The target is a bacterial HTH araC/xylS-type domain-containing protein. Its site is a largely helical surface, bordered by loops and a strand near the start of the chain.

Target sequence: MPVESVHRPSDSRYVSRVWRGRASGAETMTSVATSQWELVFWRDGRTTHAAVRGPETAATTARIAGESDSFGITFAHGTTMPHLPASALVDSELESPCVTARRFLLRGEEWPIPRVEDAELLVDRLVRAGVLVRDPLVDEVVWGGAARVGSRSVQRRVATATGLTQGAIRQIDRARTAAVLLREGAAPLDVVHGLGYFDQPHLARALRRFIGRTATQLLPSRAAASGTGSMPDAMSLLYKPEHPSSS

Starting minibinder, 71 residues: MEVVFKNLKYKIEKVSETEDYAVLRITVYTREDGSDEFDELGVRDFEVPIGELSERTGIILARRFQKEVSS

Predicted complex (target, then binder):
């Protein structure tokens, strides 16, 4: 398998997860939709890269050009950068202009590139410097919590923090939940009813749009037999390639 | 929150929260075909990092817990 991806949770309230990806050669991969932005570092040969990647509203195809090693920090929905809001980067990314093996530029300042196990040290420095701020109401809304501070005010804070409407976040996260459940063996009709899809065609459209796969492709036995790259465990389905392919 | 998957129901409650994590109490229920009455199958508390706290995480944990207690 030329691409492997692993993730861990984070004890930082600013971070959803930290992930590492490795590619041993060229490969085309599906990048699934995500409602969260991230900071990504990767190395291809001797060149180190860093980028801020915004939310992605649909699944896309990404080509990995060759051997690479990468890791990323996926931020909680309520975590933002005042100088570069996620709304400016929806379906896009901004590569840091000045990156060395050990440092990268963000908000006009140089920061150390952490090891994956030390990602939270960078996050803490960015928080102390005011590069990262948090709106806890946004995190509570994503949990489905009861902080209903009037629907228009909540909608604006969510859009400001994430670049997406509550509805878009919910659609993406529901599709990601569906993909995990199907990969773990849930029957499609049970997913339809349990996650509140209207019918199986509605689920199928959501899976195609946000995951780039059919329910059949996600089933445990079919995924193993697909032959279009290995289908990792259910949580690994949801990771994005470390960088989009260049053609 | 409560989610129903045919003859299974998951009740997912946030019962405490610190700066670093929340504790979700997940109760799994089952019923016989056609019954409206659910019976408790199991309950367990899960620590979830704040940054991973979402409806998605809760539902996934509940399903994994249900599979464990049903085996």
């Amino acid at each position: 398998m030329p691409v492997e991806s692993v993730h861990r949770p984070s004890d930082s309230r600013y971070v959803s997860r930290v992930w590492r990806g490795r590619a041993s050669g060229a490969e085309t991969m599906t990048s699934v939709a995500t409602s969260q932005w991230e900071l990504v570092f990767w190395r291809d040969g001797r060149t180190t890269h860093a980028a801020v990647r915004g939310p992605e509203t649909a699944a896309t195809t990404a080509r990995i050009a060759g051997e690479s090693d990468s890791f990323g920090i996926t931020f909680a929905h309520g975590t933002t950068m005042p100088h570069l809001p996620a709304s400016a980067l929806v379906d896009s990314e901004l590569e840091s202009p000045c990156v060395t093996a050990r440092r990268f530029l963000l908000r006009g300042e140089e920061w150390p590139i952490p090891r994956v196990e030390d990602a939270e040290l960078l996050v803490d420095r960015l928080v102390r410097a005011g590069v990262l701020v948090r709106d806890p109401l946004v995190d509570e809304v994503v949990w489905g919590g009861a902080a209903r501070v009037g629907s228009r005010s909540v909608q604006r804070r969510v859009a400001t923090a994430t670049g997406l409407t509550q509805g878009a976040i919910r659609q993406i996260d529901r599709a990601r939940t569906a993909a995990v459940l199907l990969r773990e063996g849930a029957a499609p009709l049970d997913v339809v009813h349990g996650l509140g899809y209207f019918d199986q065609p509605h689920l199928a459209r959501a899976l195609r749009r946000f995951i780039g796969r059919t329910a059949t492709q996600l089933l445990p036995s079919r995924a193993a037999a697909s032959g279009t790259g290995s289908m990792p465990d259910a949580m690994s389905l949801l990771y994005k390639p470390e960088h989009p392919s260049s053609s | 929150m409560e989610v129903v998957f045919k003859n299974l129901k998951y009740k997912i409650e946030k019962v405490s929260e610190t700066e670093d994590y929340a504790v979700l109490r997940i109760t799994v229920y089952t019923r016989e075909d056609g019954s409206d009455e659910f019976d408790e199958l199991g309950v367990r508390d899960f620590e979830v990092p704040i940054g991973e706290l979402s409806e998605r995480t809760g539902i996934i944990l509940a399903r994994r817990f249900q599979k464990e207690v049903s085996s």

Every structure and outcome here comes from computation, with nothing measured at the bench. Each trial makes swaps in the template, the best binder so far.

Q: Binder Arg56 lies against target Arg176 and Thr177, near Arg17, while binder Lys6 and Asp20 graze target Asp190 and Asp11, respectively. Would K6G, D20N and R56S tighten or loosen the grip?

A: Tighten it, by prediction, and all three enter the template. Ser56 hydrogen-bonds to target Thr177 and the Asp173 backbone. Removing a positive charge from among arginines plausibly helps, though no swap is isolated.

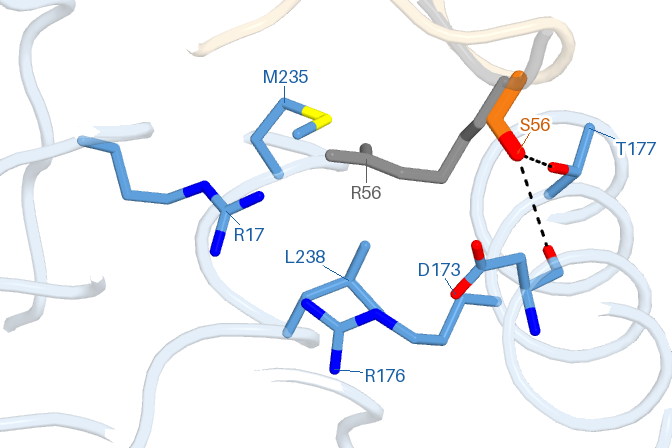
R56S is shown with the old side chain gray, the new one orange, and target residues including Arg17, Asp173, Arg176 and Thr177 blue. Throughout, dashed lines are the polar contacts of just the one model drawn; the text counts only contacts that most of the models share.

Q: Binder Lys67 hydrogen-bonds to the backbone of target Glu184. Does K67R make the binder stickier?

A: No, about equally sticky in the model, so Lys67 stays. Arg67 only brushes Glu184, but binder Arg63 picks up a bond to that backbone, perhaps compensating.

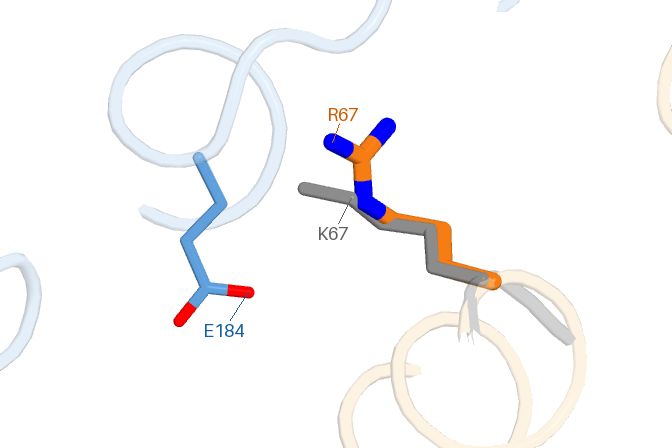
K67R is shown beside target Glu184.

Q: Binder Phe5 covers target Leu181, Asp190, Val191, Gly194 and Leu195. Binder Glu52 meets target Pro9, and binder Ile59 meets target Thr177, Leu181 and Leu195. How do F5M, E52G and I59Y look for binding?

A: Poor; predicted binding deteriorates, and the template stands. Met5 loses Gly194 and Leu195, Gly52 loses Pro9, and Tyr59 loses Leu181. Any of these packing losses could contribute.

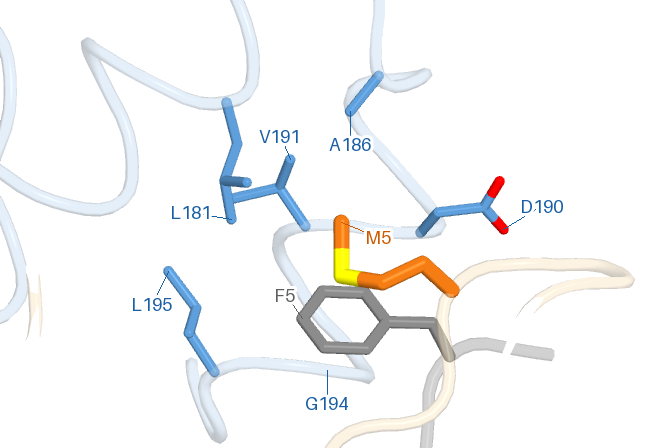
F5M is shown with target residues including Leu181, Asp190, Val191 and Leu195.

Q: Binder Ile59 nestles against target Thr177, Leu181 and Leu195. Does I59W compromise binding?

A: Yes, predicted binding is badly compromised, so Ile59 stays. The binder can no longer be placed reliably. Tryptophan's double ring is probably too bulky for a space that suits isoleucine.

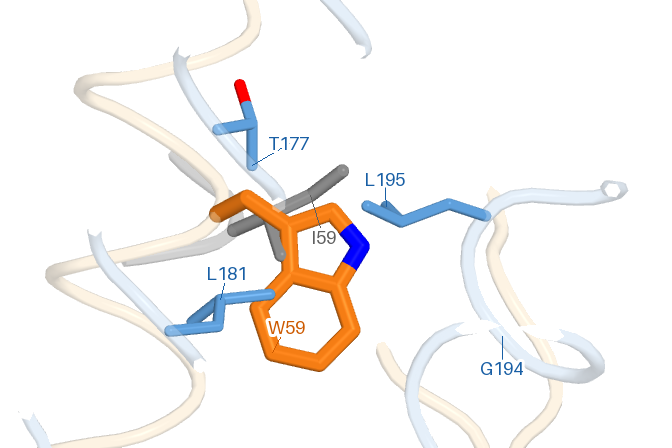
I59W is shown with target Thr177, Leu181, Gly194 and Leu195.

Q: Binder Phe5 spreads over the target patch around Leu181, Val191 and Leu195. Is binding lower or higher after F5G?

A: Far lower, as computed, and the swap is dropped. Gly5 merely skims target Gly194. With no side chain, it presumably leaves this largely nonpolar patch uncovered, and it may also loosen the binder's first strand.

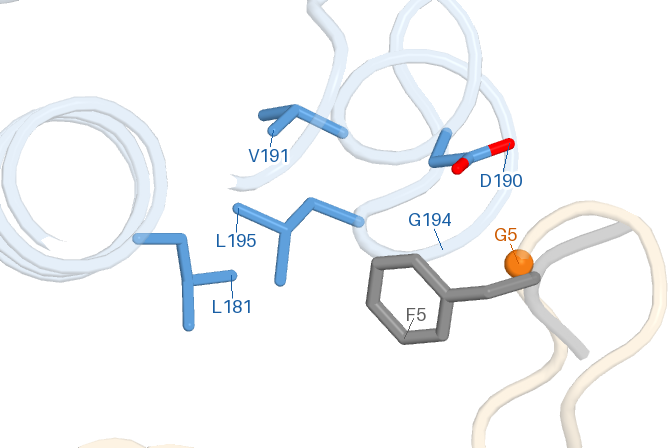
F5G is shown with target Leu181, Asp190, Val191, Gly194 and Leu195.

Q: In the binder's loops, Glu19 forms a salt bridge with target Arg13, the Gly51 backbone hydrogen-bonds to target Ser16, and Leu53 rests on target Trp143. Would E19D, G51V and L53M tighten or loosen the grip?

A: Loosen it greatly, the prediction says, and none is kept. No dependable arrangement emerges, so contacts cannot explain the loss. Valine might crowd a turn suited to glycine, or the shorter aspartate might fall short of Arg13.

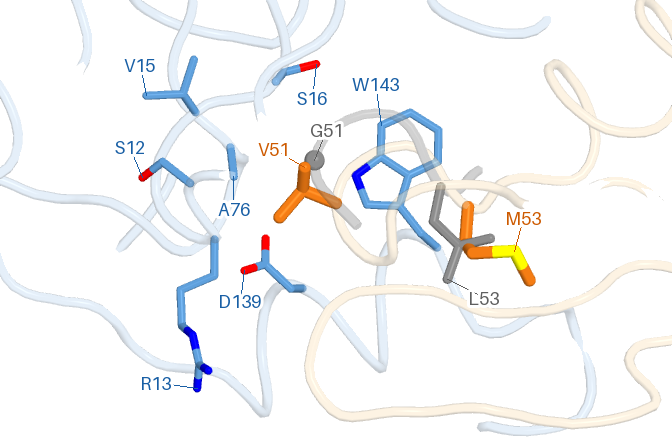
G51V and L53M are shown with target residues including Arg13, Ser16 and Trp143.

Q: Binder Phe5 still touches target Leu181, Asp190, Val191, Gly194 and Leu195. Does F5L make the binder stickier?

A: Yes, stickier in the model, and Leu5 joins the template. It touches just Leu181 and Asp190, while binder Val3 settles on target Gly194 and binder Arg64 forms a salt bridge with target Asp233. Leucine may keep the nonpolar cover that glycine lacks while letting the binder seat better.

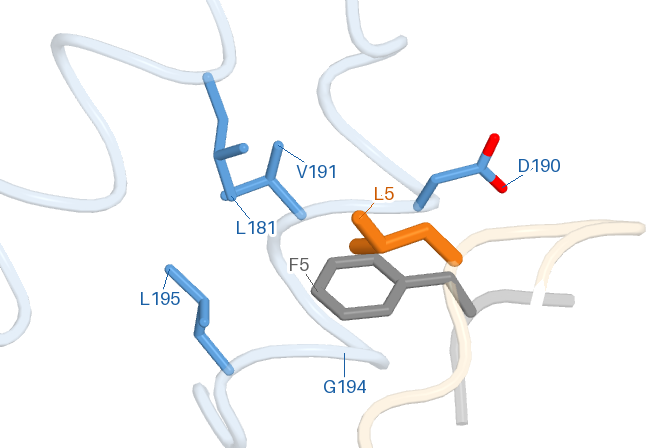
F5L is shown with target Leu181, Asp190, Val191, Gly194 and Leu195.

Q: On the binder, Leu5 contacts target Leu181 and Asp190, Ile12 grazes target Trp143, and Ile60 lies on target Val180 and Met235. How do L5K, I12V and I60L look for binding?

A: Very poor; predicted binding deteriorates sharply, and the template stands. The modelled complex is too uncertain to show new contacts. Burying a charge beside Leu181 could be costly, but the other swaps may share the blame.

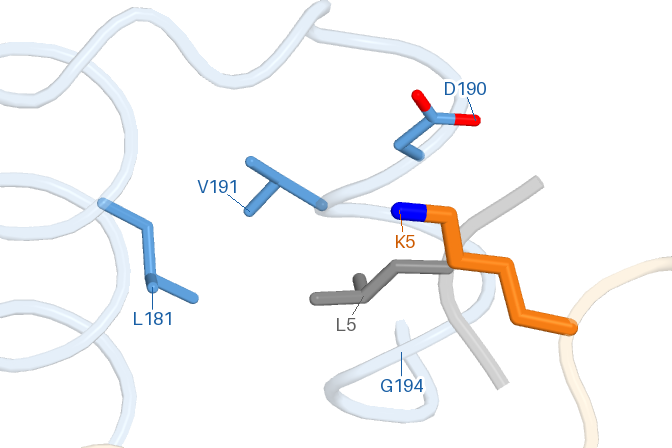
L5K is shown with target Leu181, Asp190, Val191 and Gly194.

Q: Binder Asn20 brushes target Asp11 and Arg13, and binder Gly51 bonds to target Ser16. Binder Arg63 lies on target Leu181 and Ala186 and bonds to the Glu184 backbone. Do N20D, G51S and R63Y compromise binding?

A: Yes, modelled binding is compromised, and the set is dropped. Ser51 trades Ser16 for the backbones of target Ser12 and Val15, Asp20 only grazes Arg13, and Tyr63 bonds to the Ala186 backbone. Rearranged loop contacts or a negative charge near Asp11 might be responsible.

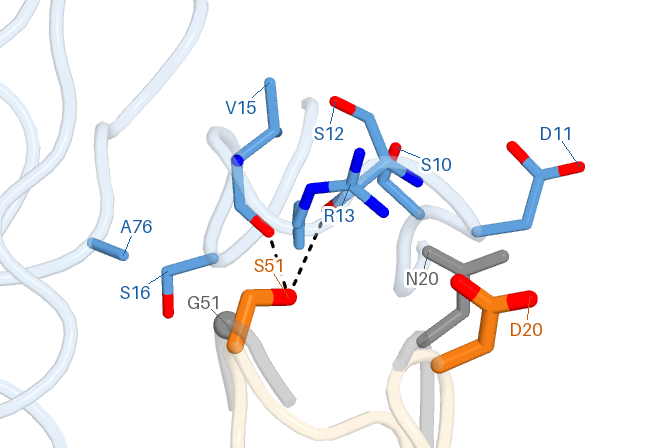
G51S and N20D are shown with target residues including Asp11, Ser12, Arg13, Val15 and Ser16.

Q: Arg63, on the binder's helix, contacts target Leu181, Glu184 and Ala186. Is binding lower or higher after R63Y alone?

A: Higher, by prediction, so Tyr63 enters the template. It lies against these same residues and hydrogen-bonds to the Glu184 and Ala186 backbones. A flat ring probably fits this surface better than a flexible, charged chain. The previous loss therefore points to N20D, G51S or both.

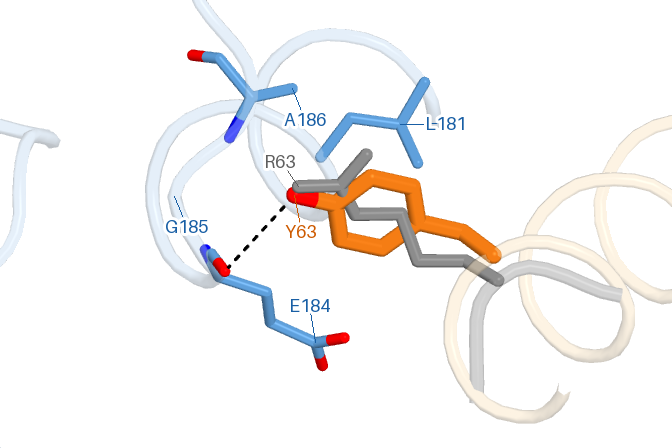
R63Y is shown with target Leu181, Glu184, Gly185 and Ala186.

Q: On the binder, Val4 skims target Asp190, His193 and Gly194, Ile59 presses on target Thr177 and Leu195, and Lys67 bonds to target Glu184. Would V4L, I59T and K67A tighten or loosen the grip?

A: Loosen it severely, as computed, and none is kept. Leu4 remains peripheral, Thr59 loses Leu195, and Ala67 lets go of the target. Lost nonpolar packing and the lost hydrogen bond may both matter.

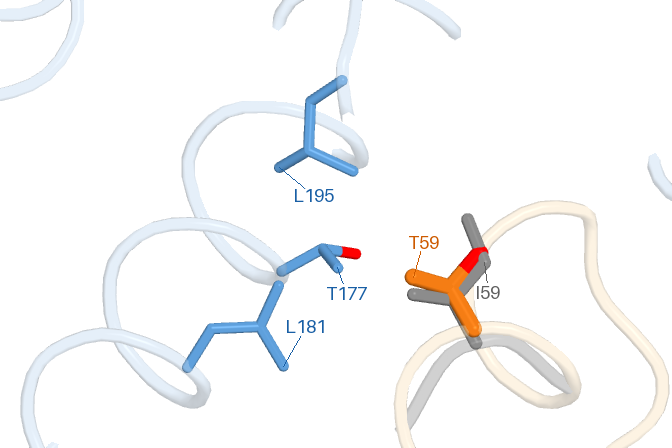
I59T is shown with target Thr177, Leu181 and Leu195.

Q: Binder Leu24 and Leu53 both rest on target Trp143, while binder Glu47 has no lasting contact. Do L24R, E47W and L53V make the binder stickier?

A: No, far less sticky in the model, so the template stands. Arg24 and Trp47 find no steady partner, and Val53 hardly reaches Trp143. Stripping the leucines from around that ring is the likely cost, though their shares cannot be separated.

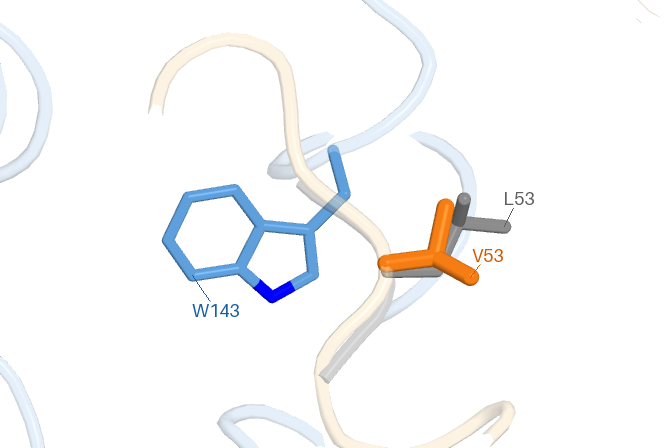
L53V is shown beside target Trp143.

Q: Binder Tyr21 grazes target Asp11, while binder Leu8 and Gly42 sit off the interface. How do L8Y, Y21K and G42A look for binding?

A: Promising: predicted binding improves, and all three join the template. Lys21 forms a salt bridge with Asp11, while Tyr8 and Ala42 make no lasting target contact. The charge pair is a plausible cause, but the other swaps could act through the binder's fold.

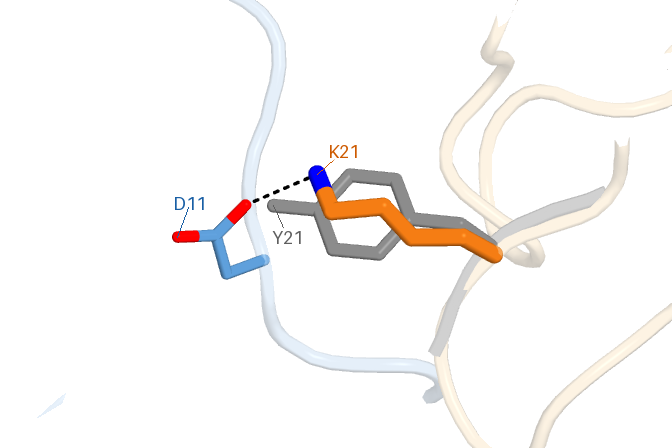
Y21K is shown beside target Asp11.

Q: Binder Tyr63 lies on target Leu181, Glu184 and Ala186, bonding to the Glu184 and Ala186 backbones. Does Y63F compromise binding?

A: No, predicted binding is intact, though with no clear gain the template keeps Tyr63. Phe63 retains the packing without the hydrogen bonds, suggesting that the ring matters more than its hydroxyl.

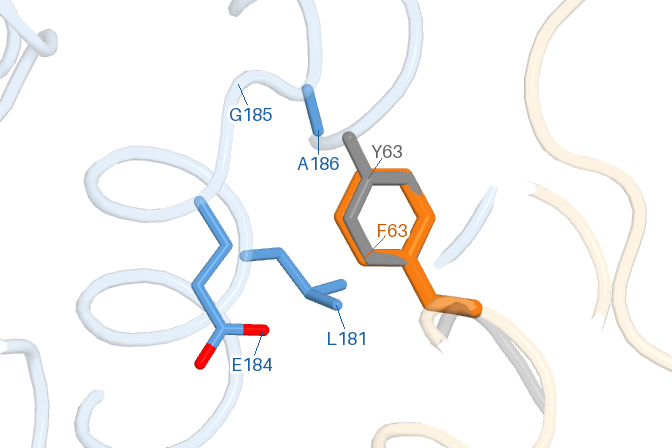
Y63F is shown with target Leu181, Glu184, Gly185 and Ala186.

Q: Binder Val4 lightly touches target Asp190, His193 and Gly194. Is binding lower or higher after V4A?

A: Neither; computed binding is essentially the same, and Val4 stays. Ala4 still brushes Asp190 and Gly194, so this side chain probably contributes little.

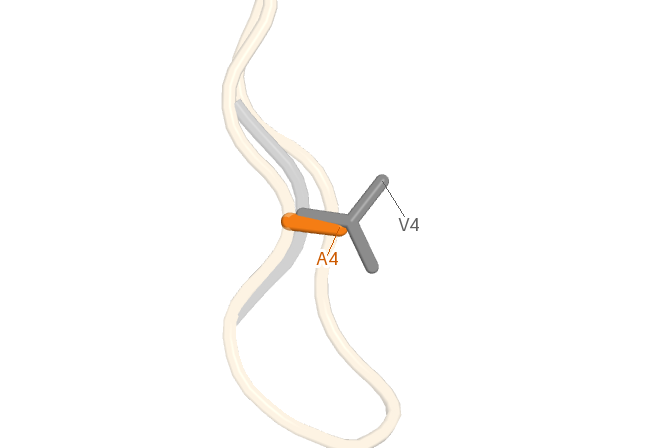
V4A is shown with no target residue close enough to draw.

Q: On the binder, Asn20 brushes target Asp11 and Arg13, Leu24 rests on target Trp143, and Ser54 skims target Val142 and Trp143. Would N20D, L24Y and S54E tighten or loosen the grip?

A: Loosen it, by prediction, and the set is dropped. Tyr24 hydrogen-bonds to Trp143, and Glu54 to target Ser16 and Gln36, but Glu54 also sits near the negative target Asp173. Binder Glu19 loses its salt bridge to target Arg13, and binder Ser56 its bond to target Thr177. Repulsion and these losses may outweigh the new bonds.

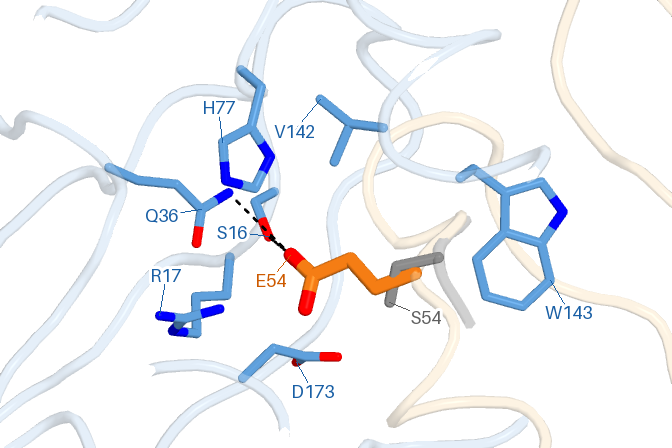
S54E is shown with target residues including Ser16, Gln36, Trp143 and Asp173.

Q: On the binder, Val3 meets target Gly194, Leu5 meets target Asp190, and Ser54 skims target Val142 and Trp143. Do V3L, L5T and S54W make the binder stickier?

A: No, much less sticky as modelled, and none is kept. Leu3 retains Gly194, Thr5 bonds to the Asp190 backbone, and Trp54 lies on Trp143 and bonds to its backbone, while binder Met1 loses its contact with Trp143. These contacts do not readily explain so large a drop, though polar threonine may suit the patch poorly.

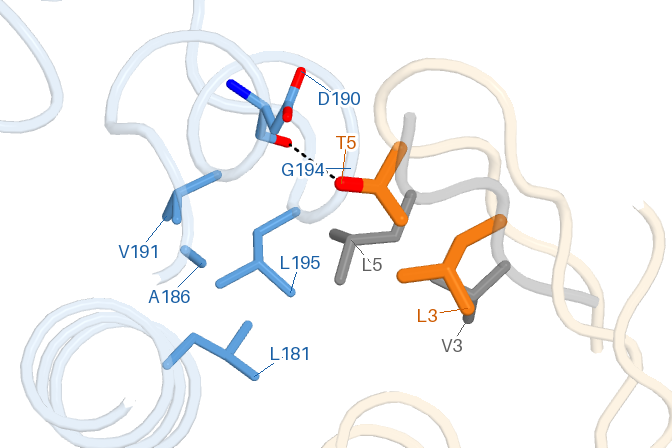
L5T and V3L are shown with target residues including Leu181, Asp190 and Gly194.

The best design overall carries F5L, K6G, L8Y, D20N, Y21K, G42A, R56S and R63Y. It is predicted to bind far better than the start, with a confidently modelled interface.

Its sequence: MEVVLGNYKYKIEKVSETENKAVLRITVYTREDGSDEFDELAVRDFEVPIGELSESTGIILAYRFQKEVSS

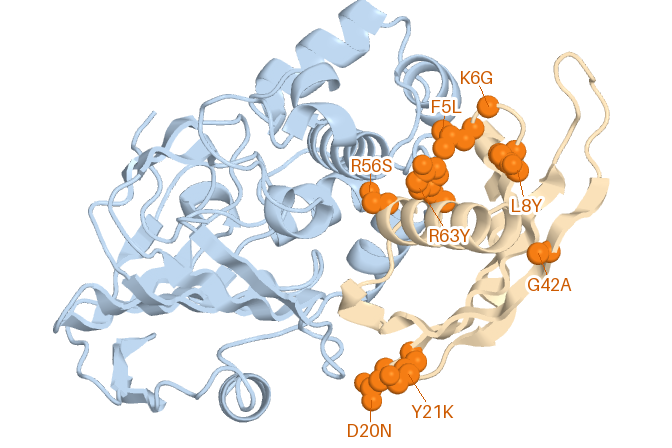
The whole complex is shown with the target pale blue, the binder pale orange, and side chains that differ from the start as orange spheres.

Against this target, the predictions favor nonpolar side chains of the right size along the helical face around target Thr177, Leu181, Asp190 and Leu195. On the binder, that means leucine at 5, isoleucine at 59 and an aromatic ring at 63, with or without a hydroxyl. Binder position 4 tolerates alanine, and 67 tolerates arginine.

Less certainly, since the evidence comes from grouped swaps, they favor binder leucines at 24 and 53 around target Trp143, glycine at 51 beside target Ser16, and a small polar residue at 56 beside target Thr177. They also favor complementary charges, with binder Lys21 facing target Asp11 and binder Glu19 facing target Arg13.

The predictions argue most clearly against removing the side chain at binder position 5 or putting tryptophan at 59. Polar replacements at those two positions also look risky, as does a positive charge at 56 or a negative one at 20 or 54, where the target carries a like charge nearby.